# A minibinder against an Enterobacter TUDOR domain protein

The target was the hypervirulence associated protein TUDOR domain-containing protein of the Enterobacter cloacae complex, or possibly one domain of it. The binder was an 85-residue minibinder.

Target sequence: MEFKKGDVVTWSSQAAGSWKTKTGVITEVWEYKKQTRYTVKVDPKEGSTAKPKFYYPRTSALQKVS

Starting design: GNSAFKYLIRFAVRGPEKIARRIAKEVAKEVISKFKIKKWKFSQIPKGKFVFVGLLIPEEYSKYIVDIQQLIFNNYGITADVELQ

This is the structural model for those sequences.
Amino acid sequence: MEFKKGDVVTWSSQAAGSWKTKTGVITEVWEYKKQTRYTVKVDPKEGSTAKPKFYYPRTSALQKVS
Amino acid sequence: GNSAFKYLIRFAVRGPEKIARRIAKEVAKEVISKFKIKKWKFSQIPKGKFVFVGLLIPEEYSKYIVDIQQLIFNNYGITADVELQ
Repeated sequence: MEFKKGDVVTWSSQAAGSWKTKTGVITEVWEYKKQTRYTVKVDPKEGSTAKPKFYYPRTSALQKVS
Repeated sequence: GNSAFKYLIRFAVRGPEKIARRIAKEVAKEVISKFKIKKWKFSQIPKGKFVFVGLLIPEEYSKYIVDIQQLIFNNYGITADVELQ
């Protein structure tokens, strides 16, 4: 499955049942040794002063939300 | 290169705490050795059925991040993500 910049994606990080599902927007699409990889931006909760966080999820863990 | 910390490699090890902590250290040691990482921070937080692990490395290792994730998966069956600092 391919994604593009602007897609809203979700993934479960690492430990089933321990970490919460993350949702974010793909901000970069890049290639590494013929593998397509993604940078995902996760915004803080509305009204928060926290900064956005950026992740490199494993591509196979990503699911498109919209 | 740039020696400022940038990449927090995160994974969890399932199992009894003593065994999971040992495996977590073995994973980190193998990564540090394989990629000749000279500066790093290591953390472990036991919670429930898991030990949650963070390995923080500098920006100069950016070209190895995917290889690191792949090594952890190939050798240990563990999926790691990376949080950018």

Every structure and binding effect described here was computed, not measured.

The starting design laid its fourth strand alongside the target, with backbone hydrogen bonds from binder Val82 to target Tyr56 and from binder Leu84 to target Phe54. Its second helix covered the adjoining surface. There, Val66 rested against target Trp30, Tyr32 and Arg37, Asp67 formed a salt bridge with target Lys33, and Gln69 hydrogen-bonded to target Arg37 and the Tyr56 backbone. On the binder's first strand, Arg10 lay near another positive charge, target Lys22.

Each candidate was made from the best design so far, called the template, and compared with it. All changes were in the binder.

## Ser62Arg + Gln70Asp

The Ser62Arg + Gln70Asp candidate was predicted to bind far more strongly than the starting design. Both positions lay in the second helix, where Ser62 had made no lasting contact and Gln70 had only grazed target Gln35. Arg62 now formed a salt bridge with target Glu28 and leaned on target Trp30, while Asp70 paired with target Arg58.

The binder also shifted, bringing its Phe50 onto target Gly17 and taking its Phe52 off target Ser18 and Trp19. Complementary charges at two underused positions plausibly explained the gain, although neither change was tested alone. This candidate became the template.

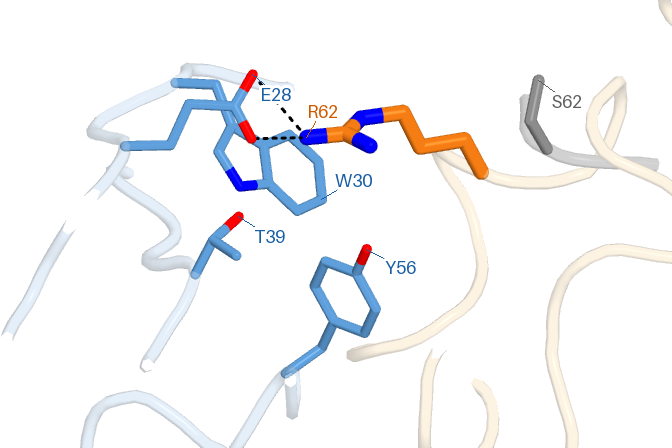
Ser62Arg beside target Glu28, Trp30, Thr39 and Tyr56, with the old side chain in gray, the new one in orange and target residues in blue. Only one of the repeated predictions is pictured each time, with dashes for its possible hydrogen bonds; the text follows the consensus of the predictions, so the two can differ.

## Gln69Tyr + Asp81Thr

With Gln69Tyr + Asp81Thr, computed affinity went down. In the template, Gln69 hydrogen-bonded to the backbone of target Tyr56 and lay against target Arg58. Asp81, on the fourth strand, hydrogen-bonded to target Trp11 and Ser13 and formed a salt bridge with target Lys22.

In a shifted pose, Tyr69 rested on target Tyr55 and Tyr56, and Thr81 on target Lys53 and Tyr55. The new packing apparently did not repay the lost polar bonds, though the cost could not be divided between the changes. Neither was kept.

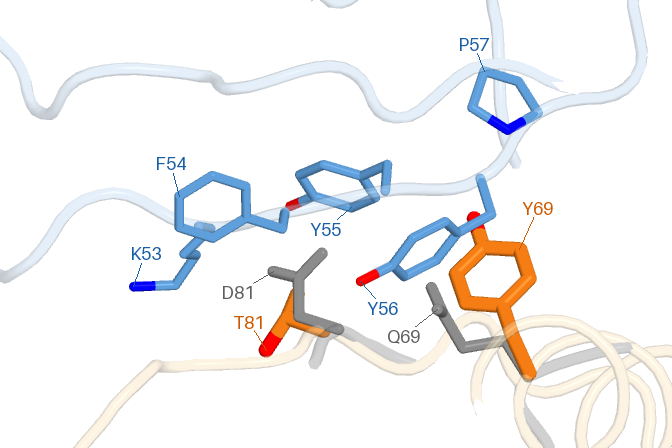
Gln69Tyr + Asp81Thr with target Lys53 through Pro57, the old binder laid onto the new pose.

## Asp67Tyr + Asp81Glu

Asp67Tyr + Asp81Glu was a large predicted regression from the template. Asp67 of the second helix had been paired with target Arg37, and Asp81 had held its polar network with target Trp11, Ser13 and Lys22. The candidate yielded no reliable bound structure. Tyrosine removed a charge, while glutamate kept one but added a methylene to its reach, so either could have upset a close fit. The template stood.

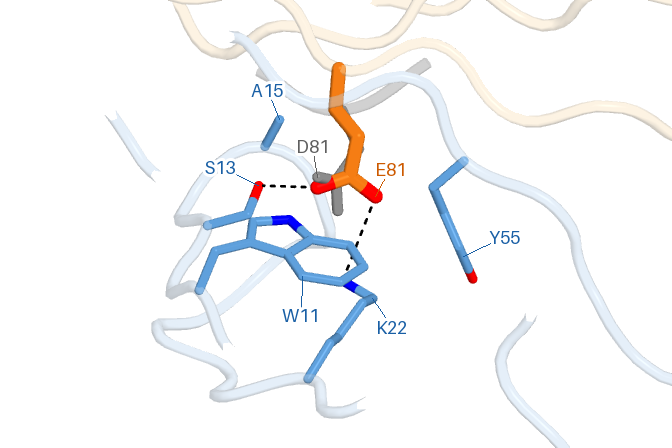
Asp81Glu with target Trp11, Ser13, Ala15, Lys22 and Tyr55.

## Glu83Trp

The modelled affinity of Glu83Trp sank far below the template's. Glu83, on the fourth strand, had lain against target Lys53 and Tyr55 and formed a salt bridge with the lysine. The candidate could not be placed with confidence and was dropped. A bulky, uncharged indole may have been a poor substitute for a flexible polar side chain here.

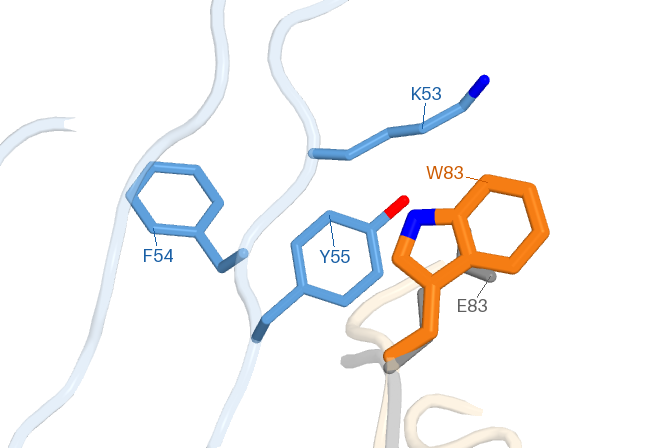
Glu83Trp with target Lys53, Phe54 and Tyr55.

## Glu83Ile

In the presence of Glu83Ile, predicted binding was greatly diminished. No dependable pose emerged to show what replaced the glutamate's contacts with target Lys53 and Tyr55, and the change was discarded. Isoleucine is smaller than tryptophan and generally suits strands, so the loss of the carboxylate seemed a likelier common cause than bulk alone.

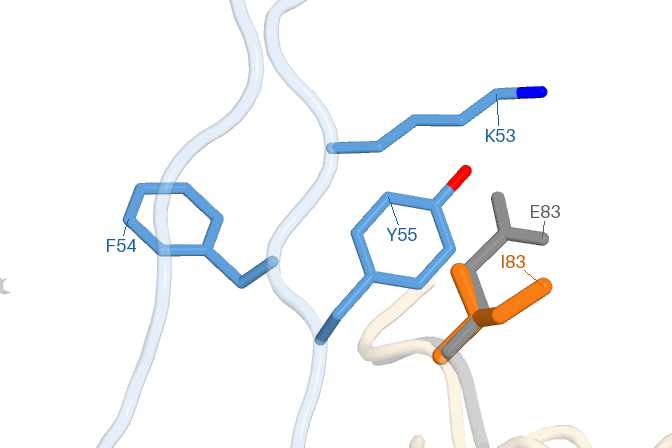
Glu83Ile with target Lys53, Phe54 and Tyr55.

## Phe73Glu

The Phe73Glu candidate was expected to bind far less strongly than the template. Phe73, in the second helix, had rested against target Arg58. Glutamate could in principle have paired with that arginine, but no convincing complex was found and the change was not kept. The broad aromatic face may have suited arginine better, or a new acid one turn from binder Asp70 may have been unfavorable.

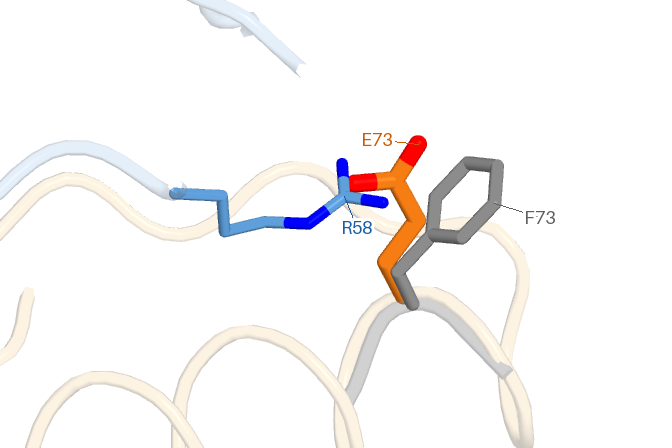
Phe73Glu with target Arg58, the candidate laid onto the template's pose.

## Gln69Arg

Gln69Arg sent computed affinity sharply down. Glutamine had reached the backbone of target Tyr56 while lying against target Arg58, whereas the arginine candidate had no trustworthy pose. A longer, positive side chain probably fitted that backbone site poorly and may have been repelled by Arg58. Gln69 stayed.

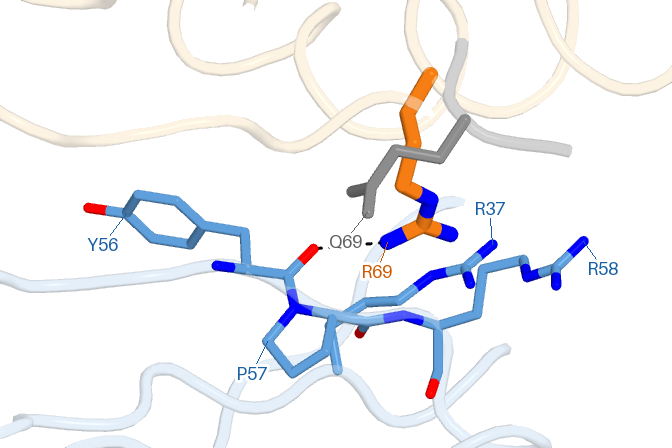
Gln69Arg with target Arg37, Tyr56, Pro57 and Arg58.

## Ala12Thr

Ala12Thr marked a large step back from the template in predicted binding. Ala12, on the first strand, had only brushed target Gln14, Ala15 and Gly17. Threonine hydrogen-bonded to the Gln14 backbone and packed against the other two. These closer contacts did not explain the loss, and showed that an added hydrogen bond need not improve a design. Alanine was retained.

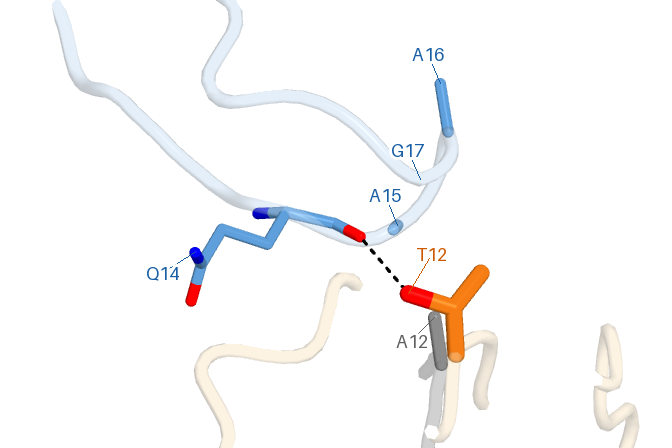
Ala12Thr with target Gln14, Ala15, Ala16 and Gly17.

## Gln69Leu

The expected affinity of Gln69Leu fell far below that of the template. Leucine is close to glutamine in size, but its side chain cannot hydrogen-bond to the backbone of target Tyr56. The candidate had no well-defined pose and was set aside. Together with the arginine result, this suggested that the site depended on glutamine's neutral amide.

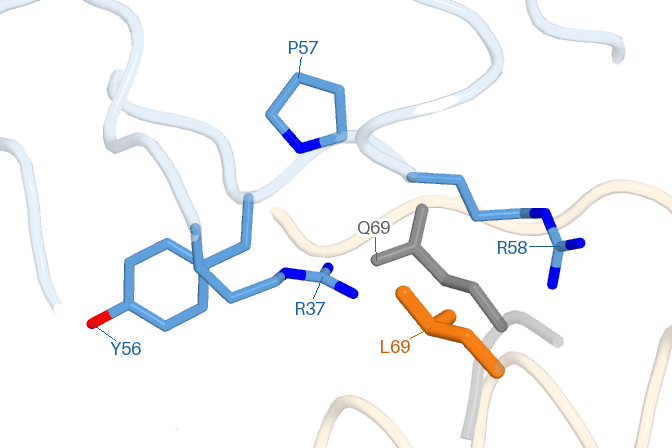
Gln69Leu with target Arg37, Tyr56, Pro57 and Arg58.

## Val82Ile

With Val82Ile present, modelled binding was much diminished. Isoleucine preserved both the backbone hydrogen bond and the packing that valine had made from the fourth strand to target Tyr56. The differences lay in the binder's second helix: Arg62 lost its salt bridge with target Glu28, Tyr64 left target Tyr32, and Val66 gained contact with target Trp30 and Tyr32. The extra methyl group may have disturbed the helix's seating, but this mixed exchange did not clearly explain so large a loss. Valine stayed.

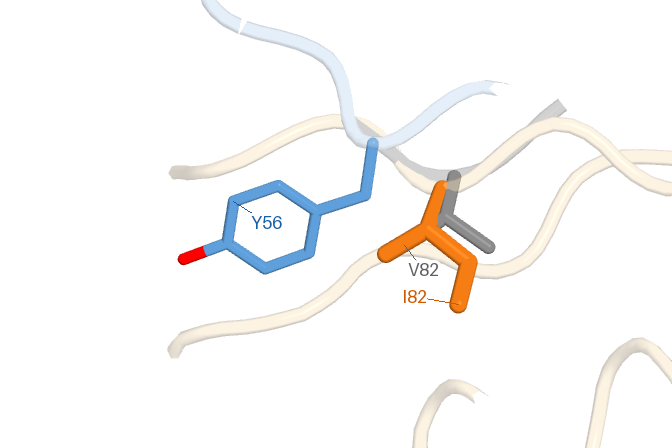
Val82Ile with target Tyr56.

## Gln69Glu + Glu83Ile

The Gln69Glu + Glu83Ile candidate was predicted to bind far more weakly than the template. It altered both the amide that reached the backbone of target Tyr56 and the acid paired with target Lys53, and it gave no reliable complex. Because Glu83Ile alone had already been very costly, the result said little about glutamate at position 69. Neither change was carried forward.

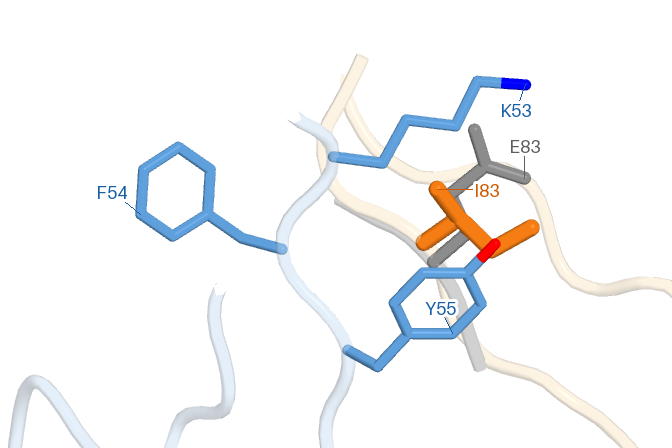
Glu83Ile, one change of the pair, with target Lys53, Phe54 and Tyr55.

## Arg10Gln

With Arg10Gln, computed affinity went sharply up. Arg10 had made only glancing contact with target Ala15 in the template, whereas Gln10 settled against target Gln14. The binder shifted, bringing its Ala12 and Phe50 onto target Trp19 and its Ile45 onto target Gly17. Some contacts were given up, including the salt bridge from binder Arg62 to target Glu28.

Since Arg10 had lain near target Lys22 in the starting design, removing its charge may have eased repulsion and let the binder's sheet pack around target Trp19. This candidate became the template.

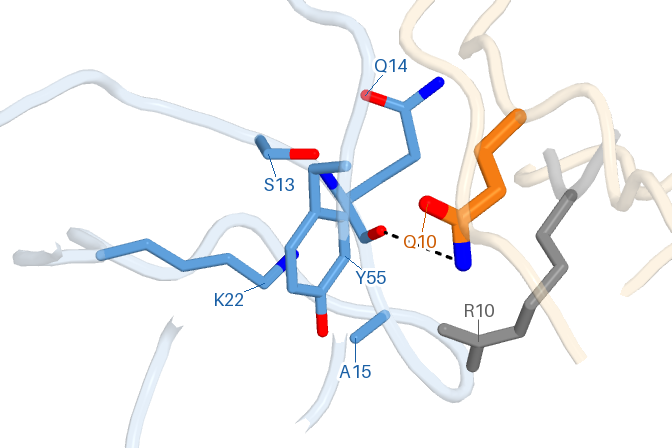
Arg10Gln with target Ser13, Gln14, Ala15, Lys22 and Tyr55.

## Asp67Glu

Asp67Glu brought essentially no predicted change from the new template. Aspartate and glutamate each packed against and hydrogen-bonded to target Tyr32, and each formed a salt bridge with target Lys33. This helix position apparently accepted an acid of either length, perhaps because its lysine partner was flexible. The template kept Asp67.

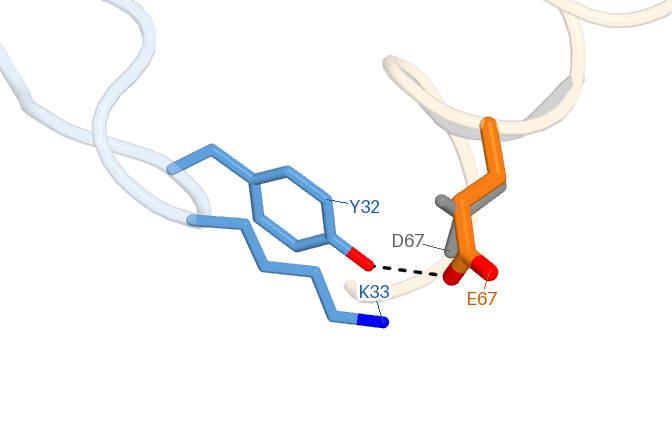
Asp67Glu with target Tyr32 and Lys33.

## Ile19Lys

The modelled affinity of Ile19Lys rose above the template's. Neither side chain at this position in the first helix made persistent contact with the target. Elsewhere, binder Asp81 gained a salt bridge with target Lys22, while binder Glu83 lost its bridge with target Lys53. The benefit was presumably indirect, and the contacts did not establish its cause. The candidate became the template.

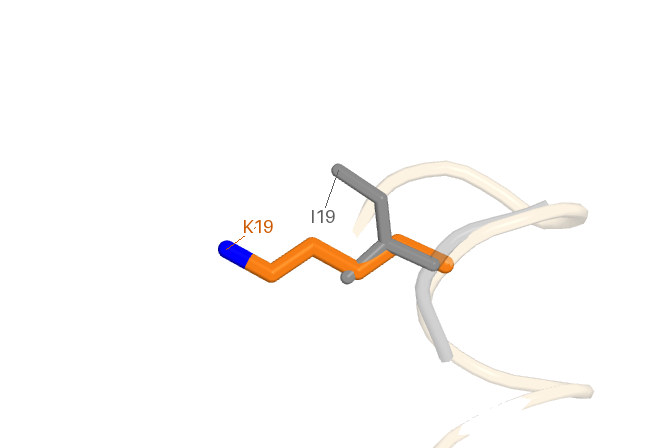
Ile19Lys, with no target residue near enough to be drawn.

## Asn74Lys

In the presence of Asn74Lys, predicted binding appeared unaffected. Although position 74 belonged to the helix that lay on the target, neither asparagine nor lysine made a steady contact, which probably explained the indifference. The change was not adopted.

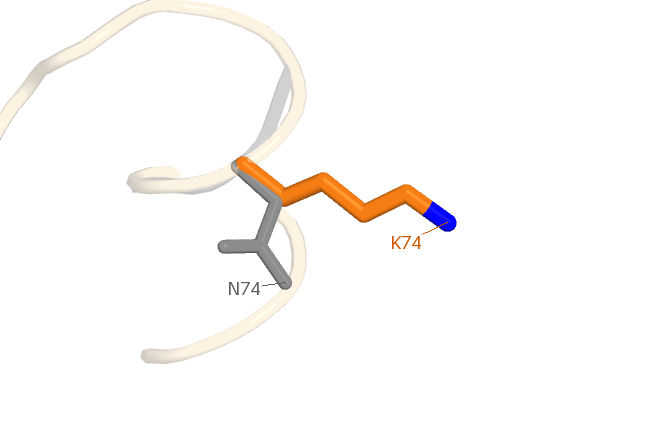
Asn74Lys, with no target residue close enough to show.

## Val51Ile

The Val51Ile candidate was expected to bind less strongly than the template. Neither residue engaged the target from this position on the third strand. Elsewhere, binder Ile45 lost its packing against target Ala16 and binder Asp81 its packing against target Ser13, while binder Gln10 gained contact with target Ala15. The larger side chain, between binder Phe50 and Phe52, may have subtly altered the sheet. Valine was retained.

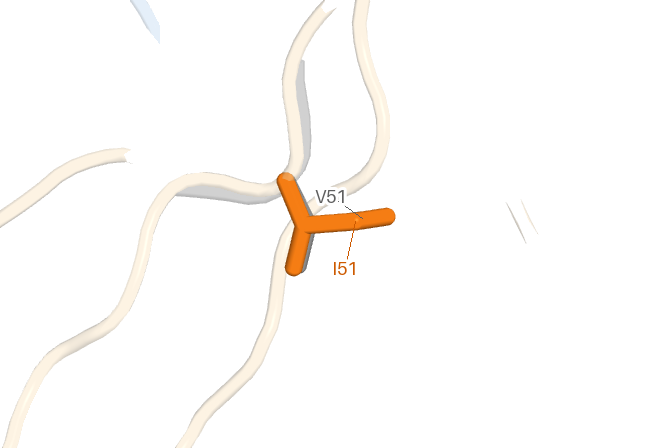
Val51Ile, with no target residue within drawing range.

## The final design and what the target favors

The best design combined Arg10Gln + Ile19Lys + Ser62Arg + Gln70Asp. It was predicted to bind far more strongly than the starting design, and its interface was modelled with confidence.

Final sequence: GNSAFKYLIQFAVRGPEKKARRIAKEVAKEVISKFKIKKWKFSQIPKGKFVFVGLLIPEEYRKYIVDIQDLIFNNYGITADVELQ

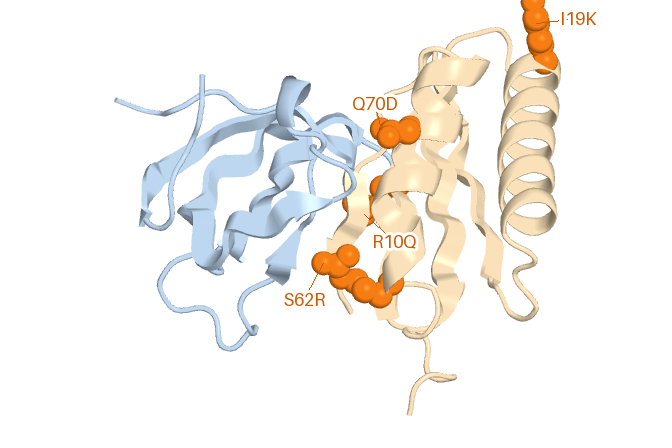
The whole final complex, with the target in pale blue, the binder in pale orange and the side chains that differ from the start as orange spheres.

The predictions favored a binder strand paired with target Phe54 and Tyr56 through the backbones of Leu84 and Val82, with valine preferred to isoleucine at 82. On that strand they favored Asp81, facing target Trp11, Ser13 and Lys22, although it was only ever changed in pairs. They also favored glutamate over hydrophobic residues at 83, where it ended up hydrogen-bonded to target Tyr55 without the Lys53 salt bridge.

Along the binder's second helix, the favored pattern was an acid at 67 for target Tyr32 and Lys33, glutamine at 69 for target Arg37 and the Tyr56 backbone, and phenylalanine at 73 against target Arg58. Arg62 and Asp70 were favored as a pair, the first finally lying on target Trp30 and Tyr56 and the second bridging target Arg37 and Arg58. On the binder's sheet, neutral Gln10 met target Gln14, while Ala12, Phe50 and Phe52 gathered around target Trp19.

The predictions argued against arginine at binder position 10, arginine or leucine at 69, glutamate at 73, and tryptophan or isoleucine at 83. They also disfavored the small enlargements tried at 12, 51 and 82, even where local contacts were preserved or added.